# Side-chain swaps in a minibinder against a DoxX-like family protein

The target is a DoxX-like family protein from Bacteroidota.

Target sequence: MNQKTTKLLYRISTGLLTALMLMSATMYFAQYEMVSEVFTKLGYPTYIIYPLAIAKYLGLIAIWTNFSPKLKEWAYAGFFFDILLAMSAHVNINDGEFIPSSIGLLLVLTSYYFNRKLEKENNQAEVPVA

Starting minibinder sequence: SPPPGSLGHRLGMAMYRRHMYLMRRLDALQARRRRLEAEFARTGDPEVEAQIEAIRDEQDAIVAQMMA

A model of the two together, with the target as the first chain:
Amino acid sequence: MNQKTTKLLYRISTGLLTALMLMSATMYFAQYEMVSEVFTKLGYPTYIIYPLAIAKYLGLIAIWTNFSPKLKEWAYAGFFFDILLAMSAHVNINDGEFIPSSIGLLLVLTSYYFNRKLEKENNQAEVPVA
Amino acid sequence: SPPPGSLGHRLGMAMYRRHMYLMRRLDALQARRRRLEAEFARTGDPEVEAQIEAIRDEQDAIVAQMMA
Repeated sequence: MNQKTTKLLYRISTGLLTALMLMSATMYFAQYEMVSEVFTKLGYPTYIIYPLAIAKYLGLIAIWTNFSPKLKEWAYAGFFFDILLAMSAHVNINDGEFIPSSIGLLLVLTSYYFNRKLEKENNQAEVPVA
Repeated sequence: SPPPGSLGHRLGMAMYRRHMYLMRRLDALQARRRRLEAEFARTGDPEVEAQIEAIRDEQDAIVAQMMA
């Protein structure tokens, strides 16, 4: 796969992931009362709603600023476990609502895969000078 | 940002439109629920309570779809 295609697939998957996380984090603030009812139904404490929304925004900042590869790794891990826990909770209560979380999980994995591929290509292009 | 008409742009616009539709649906359901809650507080009618619970269940399903 050439580098132009890799960059395109990274941008598409990361853009969709960003849309998903922005929309869900903003919903936590805009619809707190209804989100609280759902968190309670899923068995999650409601006090984590606002910290989770903030963590989603911070994770997106880490991804888009590209300030630190380590922070970017943490952001991907955070999104992965957030979505995995959401999907597991929906399966556990058997409400049939795990499909949006499955799409989110695919987006995280796809974005992470192409981010890693682009990082490897950039490191190979930056040969150290002795 | 993906170019207009690309697969990524079409998927992103579909996600946004569905999200906005669901947000408007939630607001409409909340307005109905508030009116029924006022009715229930006045009457204690178990049929009004059942309608409130049905709306709450629909709200929960919609929020779950958007939570990711």

All structures here are computer models, and every effect on binding is predicted from them rather than measured.

## Trial 1: M15G/R33Q/V63D

With M15G/R33Q/V63D, the design is expected to be a much weaker binder than the starting sequence, which remains the baseline. In that baseline, binder M15 on the first helix rests against target L16, L20 and M23, and binder R33 forms a salt bridge with target E37. Binder V63, on the second helix, sits among target M27, M34, V35 and V38.

The variant cannot be placed reliably on the target, so its contacts are unknown. Each swap could be costly: glycine removes a hydrophobic side chain and tends to destabilize a helix, glutamine gives up the positive charge, and aspartate brings a charge to a nonpolar patch.

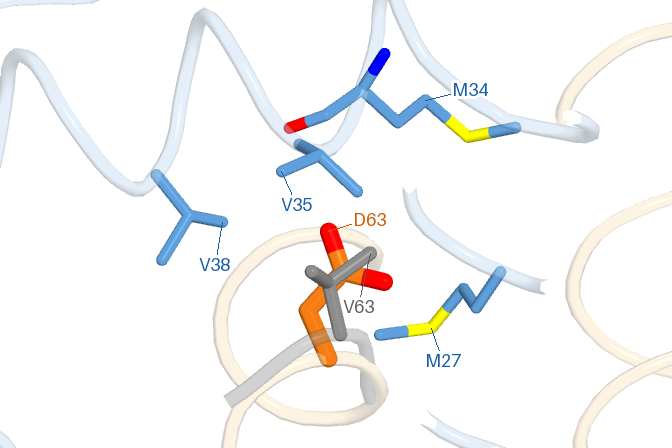
V63D near target M27, M34, V35 and V38, with the variant laid onto the earlier design's pose, the old side chain gray, the new one orange and target residues blue. These views use one predicted model apiece and draw its polar contacts as dashes; only those that persist from model to model count as bonds in the text.

## Trial 2: L11I

L11I is expected to leave binding about the same, and the baseline keeps leucine. Binder L11, on the first helix, touches target L16, whereas isoleucine, which branches closer to the backbone, finds no consistent partner. Losing this contact at no apparent cost suggests that it contributes little.

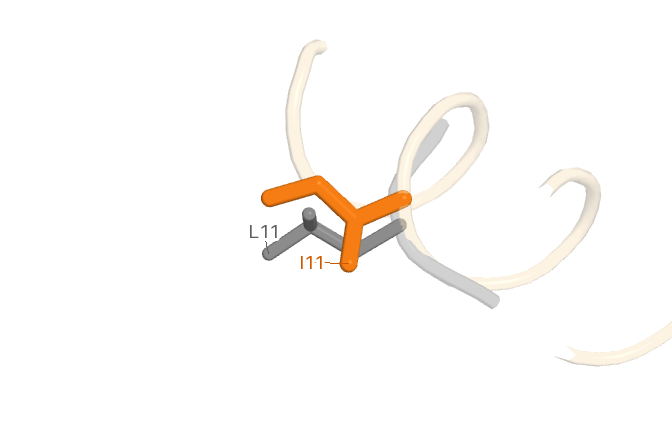
L11I, with the old binder laid onto the new pose and no target residue close enough to be drawn.

## Trial 3: A50K/A61K/A64Y

The A50K/A61K/A64Y variant is expected to be a much stronger binder, and it becomes the baseline. All three swaps lie on the second helix. Binder A64 touches only target E97, while the tyrosine replacing it reaches target V38, L42, H90 and I93. Its broad ring suits this largely hydrophobic surface, which a methyl group is too small to cover.

Binder position 50 has no lasting target contact as either residue, and K61 loses the faint contact that A61 makes with target E97. Tyrosine is therefore the likeliest source of the gain, although it is not tested alone and the lysines could act through overall charge or helix stability.

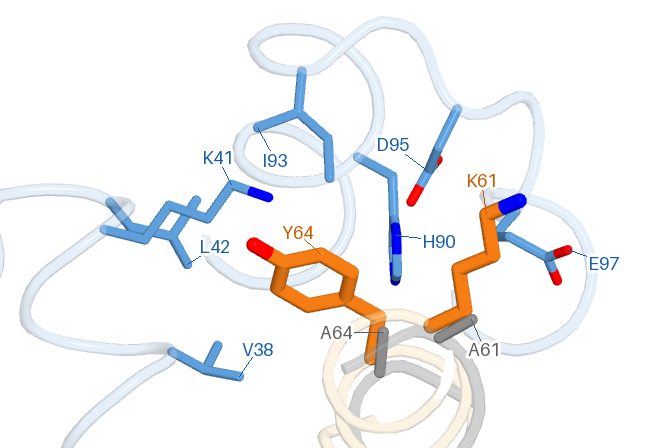
A64Y and A61K with target V38, K41, L42, H90, I93, D95 and E97.

## Trial 4: R18E/V63S/M66Y

A much weaker binder is expected from R18E/V63S/M66Y, so the baseline stands. Before the swaps, binder R18 has no persistent contact with the target, V63 lies against target M27 and V38, and binder M66 also meets target M27.

The variant has no dependable modelled pose. Serine is smaller and more polar than valine and probably covers this patch poorly, while a rigid tyrosine may fit less easily than methionine. The charge reversal at binder position 18 could also contribute.

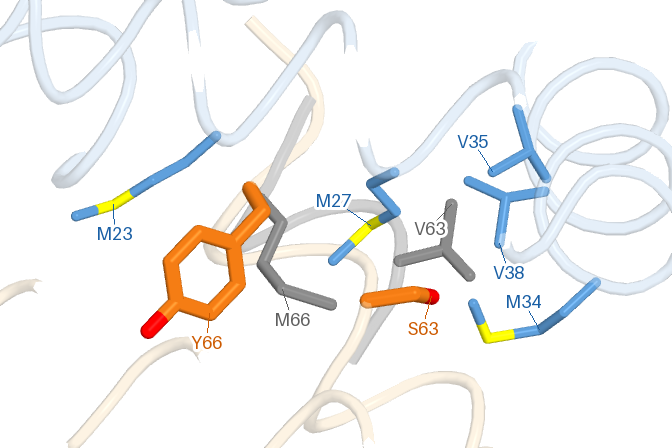
V63S and M66Y with target M23, M27, M34, V35 and V38.

## Trial 5: L26F/Q59I/Y64E

L26F/Q59I/Y64E is also expected to be a far weaker binder and is not carried forward. In the baseline, binder L26 on the first helix contacts target Q31 and M34, and binder Q59 meets target M34 from the second helix.

How the variant sits on the target is uncertain. Y64E is a plausible cause of the loss, since it replaces the ring covering target V38, L42, H90 and I93 with a smaller, charged group. The bulkier F26 and branched I59 may also disturb the fit around target M34.

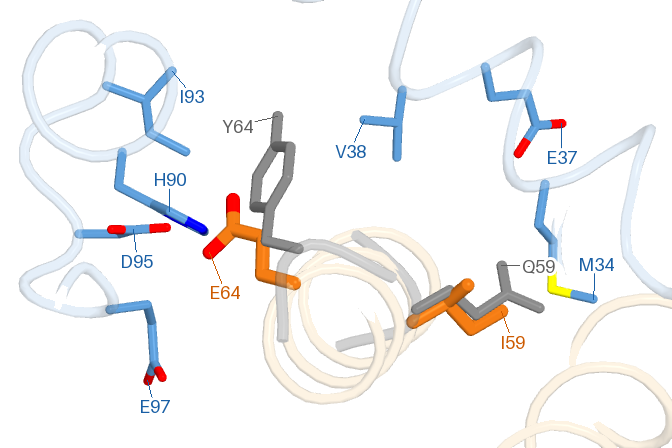
Y64E and Q59I, with the variant laid onto the earlier design's pose, near target M34, E37, V38, H90, I93, D95 and E97.

## Trial 6: M67F

M67F is expected to be neither a stronger nor a weaker binder, and methionine stays. Near the end of the second helix, binder M67 only grazes target S24, M27, Y28, V38, F39 and L42. Phenylalanine settles more firmly against target V38, F39, L42 and A86, a suitable setting for an aromatic ring.

The backbone of binder M66 also gains a hydrogen bond to target S24, while binder Y64 trades target I93 for E97. The changes may offset one another, and fuller packing at one position brings no predicted benefit overall.

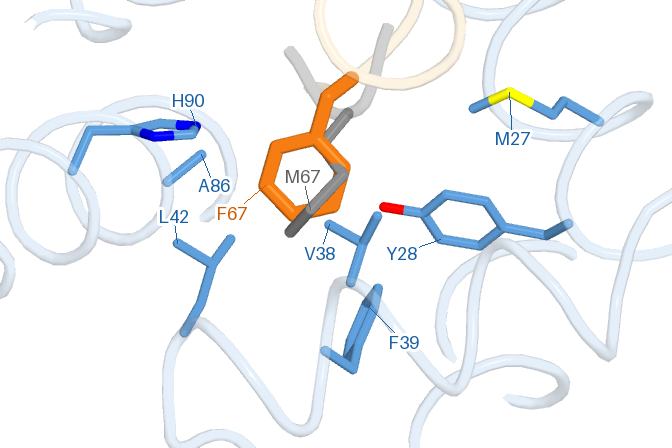
M67F with target M27, Y28, V38, F39, L42, A86 and H90.

## Trial 7: R33E/D60W/Y64H

The R33E/D60W/Y64H design is expected to be a much weaker binder, leaving the baseline unchanged. There, binder R33 pairs with target E37, and binder D60 on the second helix touches target V38 and forms a salt bridge with target K41.

No trustworthy pose emerges for the variant. Chemically, R33E turns attraction to target E37 into possible repulsion, D60W replaces a salt-bridge partner with a very large ring, and Y64H offers a smaller, more polar ring to the patch around target L42 and I93. Their effects cannot be separated.

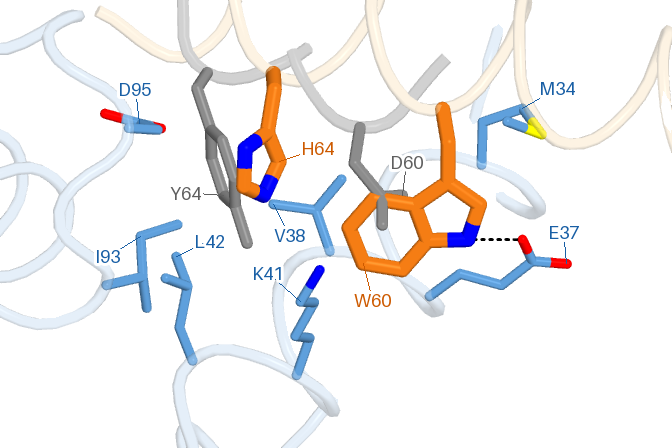
Y64H and D60W with target M34, E37, V38, K41, L42, I93 and D95.

## Trial 8: Y64F/M66L/M67A

Combining Y64F/M66L/M67A gives what is expected to be a far weaker binder, and none of the swaps is kept. Binder F64 retains tyrosine's contacts with target V38, L42, H90 and I93, and L66 still meets target M27. Binder A67 touches only target Y28, in place of methionine's loose, wider reach.

Elsewhere, binder L26 leaves target Q31, and binder R34 loses a salt bridge with target E33. With the main packing preserved, the contacts do not readily explain so large a drop. The missing hydroxyl, the reshaped helix end or both could matter.

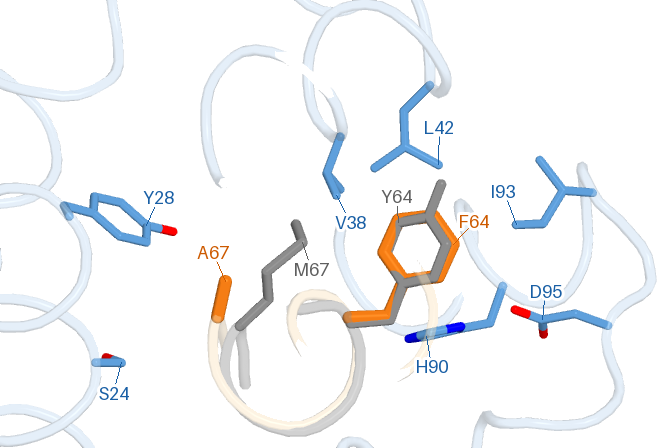
Y64F and M67A with target S24, Y28, V38, L42, H90, I93 and D95.

## Trial 9: D60H

D60H is expected to make a stronger binder, and the variant becomes the baseline. Histidine gives up aspartate's salt bridge with target K41 but keeps the contact with target V38. It also lies against target E37 and forms a hydrogen bond to it.

The likely advantage is that a negative charge near target E37 gives way to a ring that can both donate a hydrogen bond and pack. The predicted gain comes even though binder L26 loses target M34 and binder Y64 loses target H90.

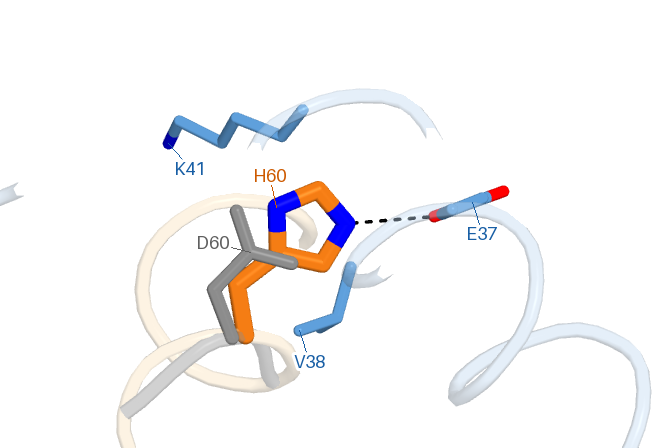
D60H with target E37, V38 and K41.

## Trial 10: Y16I/L26S/R56L

Y16I/L26S/R56L is expected to be a much weaker binder than the new baseline and is set aside. Binder position 16 only brushes target M23 as either residue. Binder S26 replaces leucine's packing against target Q31 with a hydrogen bond, and L56 rests on target M34 where R56 lightly touches target E37.

Binder R33 also loses its salt bridge with target E37. Weaker charge pairing there and less nonpolar surface at binder position 26 may together outweigh the new contacts.

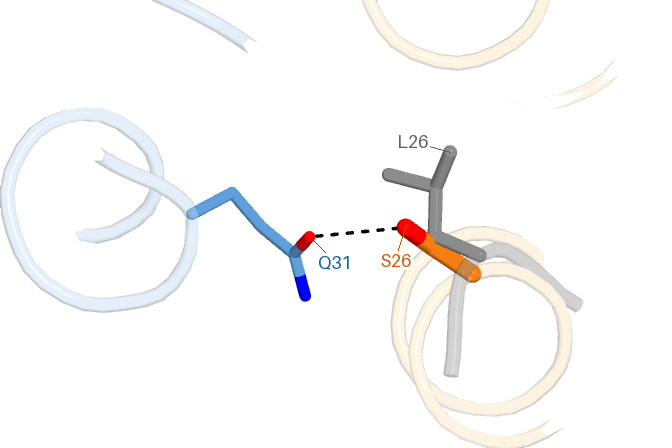
L26S with target Q31.

## Trial 11: H60N

With H60N alone, the design is expected to be a weaker binder, so histidine is retained. Binder N60 still touches target V38 but loses both the hydrogen bond and the packing with target E37. Binder L26 regains target M34, apparently without making up the difference.

Asparagine is uncharged and can donate hydrogen bonds, so those properties seem insufficient here. Histidine's reach and ring shape probably matter as well.

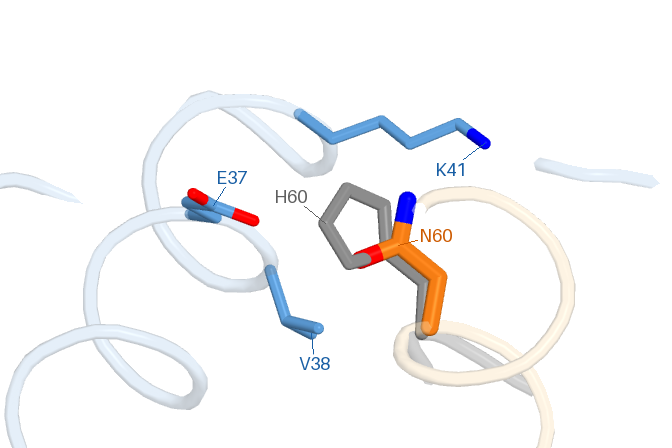
H60N with target E37, V38 and K41.

## Trial 12: V63A

The single swap V63A is expected to yield a far weaker binder, and valine stays. Binder V63 fits against target M34 and V38, whereas alanine only skims these residues and target M27. Binder M15 also loses target M23, although binder Y64 gains target H90 and binder M67 gains target M27 and Y28.

This trial isolates position 63. Alanine is favorable in helices, so the loss probably comes from leaving the hydrophobic patch underfilled. That reading also fits the variants containing V63D and V63S.

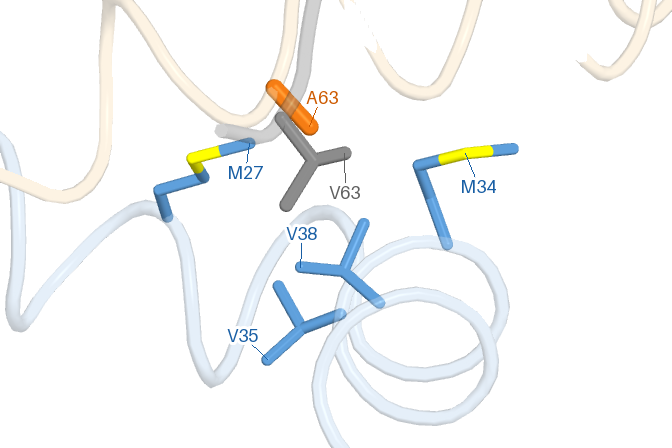
V63A with target M27, M34, V35 and V38.

## Trial 13: H19M/L26S/D27T

A far weaker binder is expected when H19M/L26S/D27T is applied to the first helix, and the baseline holds. Binder M19 keeps histidine's contact with target M23. Binder S26 again exchanges packing for a hydrogen bond to target Q31, while T27 loses aspartate's hydrogen bond to that residue and scarcely reaches it.

The helix appears to shift. Binder L11 leaves target L16, and binder M15 leaves target M23. Binder M23 moves from target Q31 to target M23 and T26, and binder M20 also meets target M23. The original pair at positions 26 and 27 may help position the helix, but neither swap is tested alone.

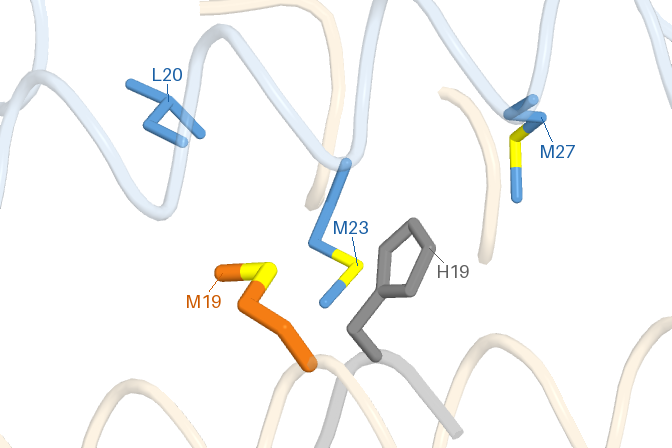
H19M with target L20, M23 and M27.

## Trial 14: R33Y/H60L/Q65I

R33Y/H60L/Q65I is expected to be a much weaker binder and is not adopted. Binder Y33 loses arginine's salt bridge with target E37 and finds no stable replacement. Binder L60 still lies against target E37 and V38 but cannot form histidine's hydrogen bond. Binder position 65 only grazes target P100 either way.

Binder Y64 gains target H90, and binder M67 gains target V38 and F39. The extra packing probably cannot compensate for depriving the charged target E37 of both polar partners.

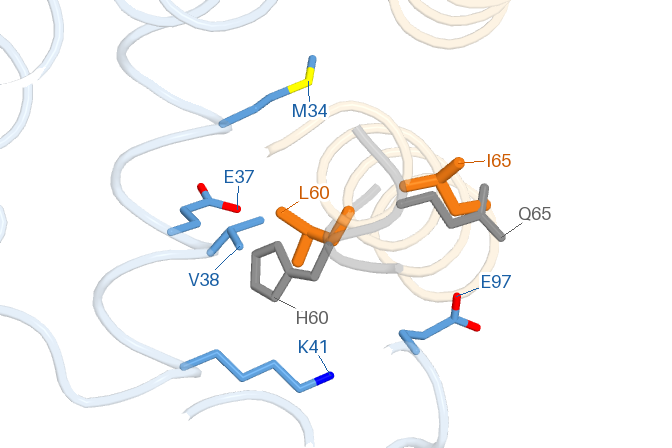
H60L and Q65I with target M34, E37, V38, K41 and E97.

## Trial 15: H19Y

For H19Y, the expectation is an about equally strong binder, so the baseline is unchanged. Binder Y19 keeps histidine's packing against target M23 and adds a hydrogen bond to its backbone. Binder Y64 also picks up target H90 and E97. Either ring seems adequate at position 19, and the contacts do not show why the additions bring no predicted gain.

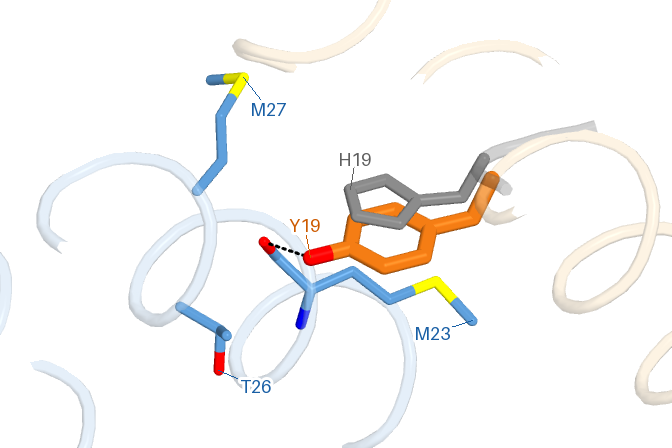
H19Y with target M23, T26 and M27.

## Trial 16: L11F

Binding is expected to be essentially unchanged by L11F, and leucine is kept. Binder F11 contacts target L16 just as leucine does, and its larger ring finds no further partner. Together with L11I, this suggests that the position tolerates different hydrophobic shapes.

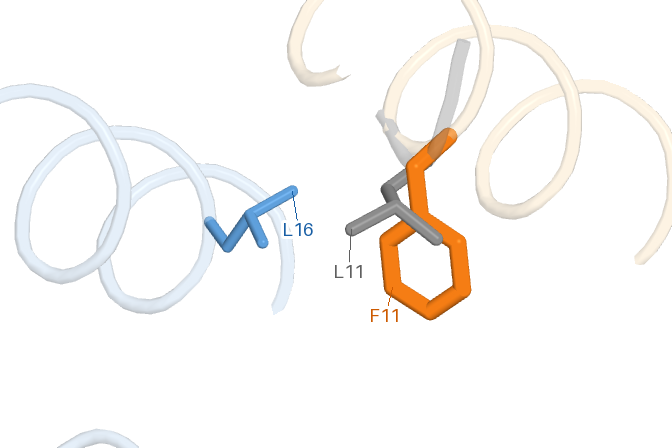
L11F with target L16.

## What the predictions favor at this target

The best design comes from trial 9 and carries A50K/D60H/A61K/A64Y. It has a confidently modelled interface and is expected to be a much stronger binder than the starting design.

Final sequence: SPPPGSLGHRLGMAMYRRHMYLMRRLDALQARRRRLEAEFARTGDPEVEKQIEAIRDEQHKIVYQMMA

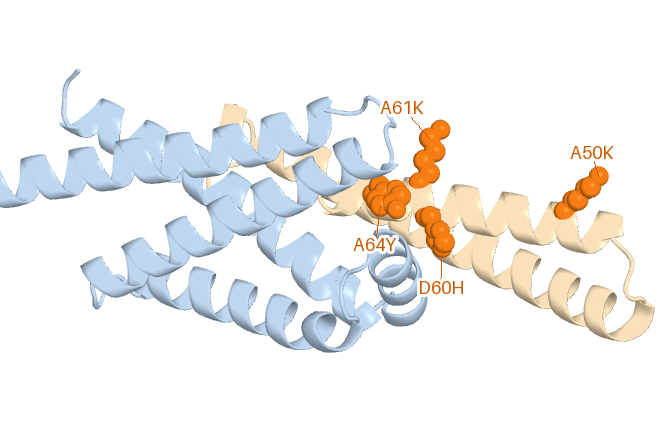
The whole final complex, with the target pale blue, the binder pale orange and the side chains that differ from the start as orange spheres.

The predictions favor hydrophobic coverage around target M34 and V38 by the binder's second helix. Binder position 63 needs a nonpolar side chain with the bulk of valine, and position 64 does best with tyrosine across target V38, L42 and I93, although the evidence for tyrosine comes from combined swaps. Binder Q59 and M66 complete this surface at target M34 and M27, and binder A68 rests on target P100 and S101.

Target E37 appears to need polar partners. Histidine at binder position 60 is favored over aspartate and asparagine, and R33 supplies a salt bridge that is missing only in designs predicted to be weaker. On the first helix, the best design keeps M15 against target L16, A19, L20 and M23, with binder M23, L26 and D27 around target Q31. Binder positions 11, 19 and 67 accept some other bulky side chains without predicted gain.

The predictions argue against shrinking binder position 63, placing charge on the hydrophobic patches, or trading the polar contacts at target E37 for packing alone.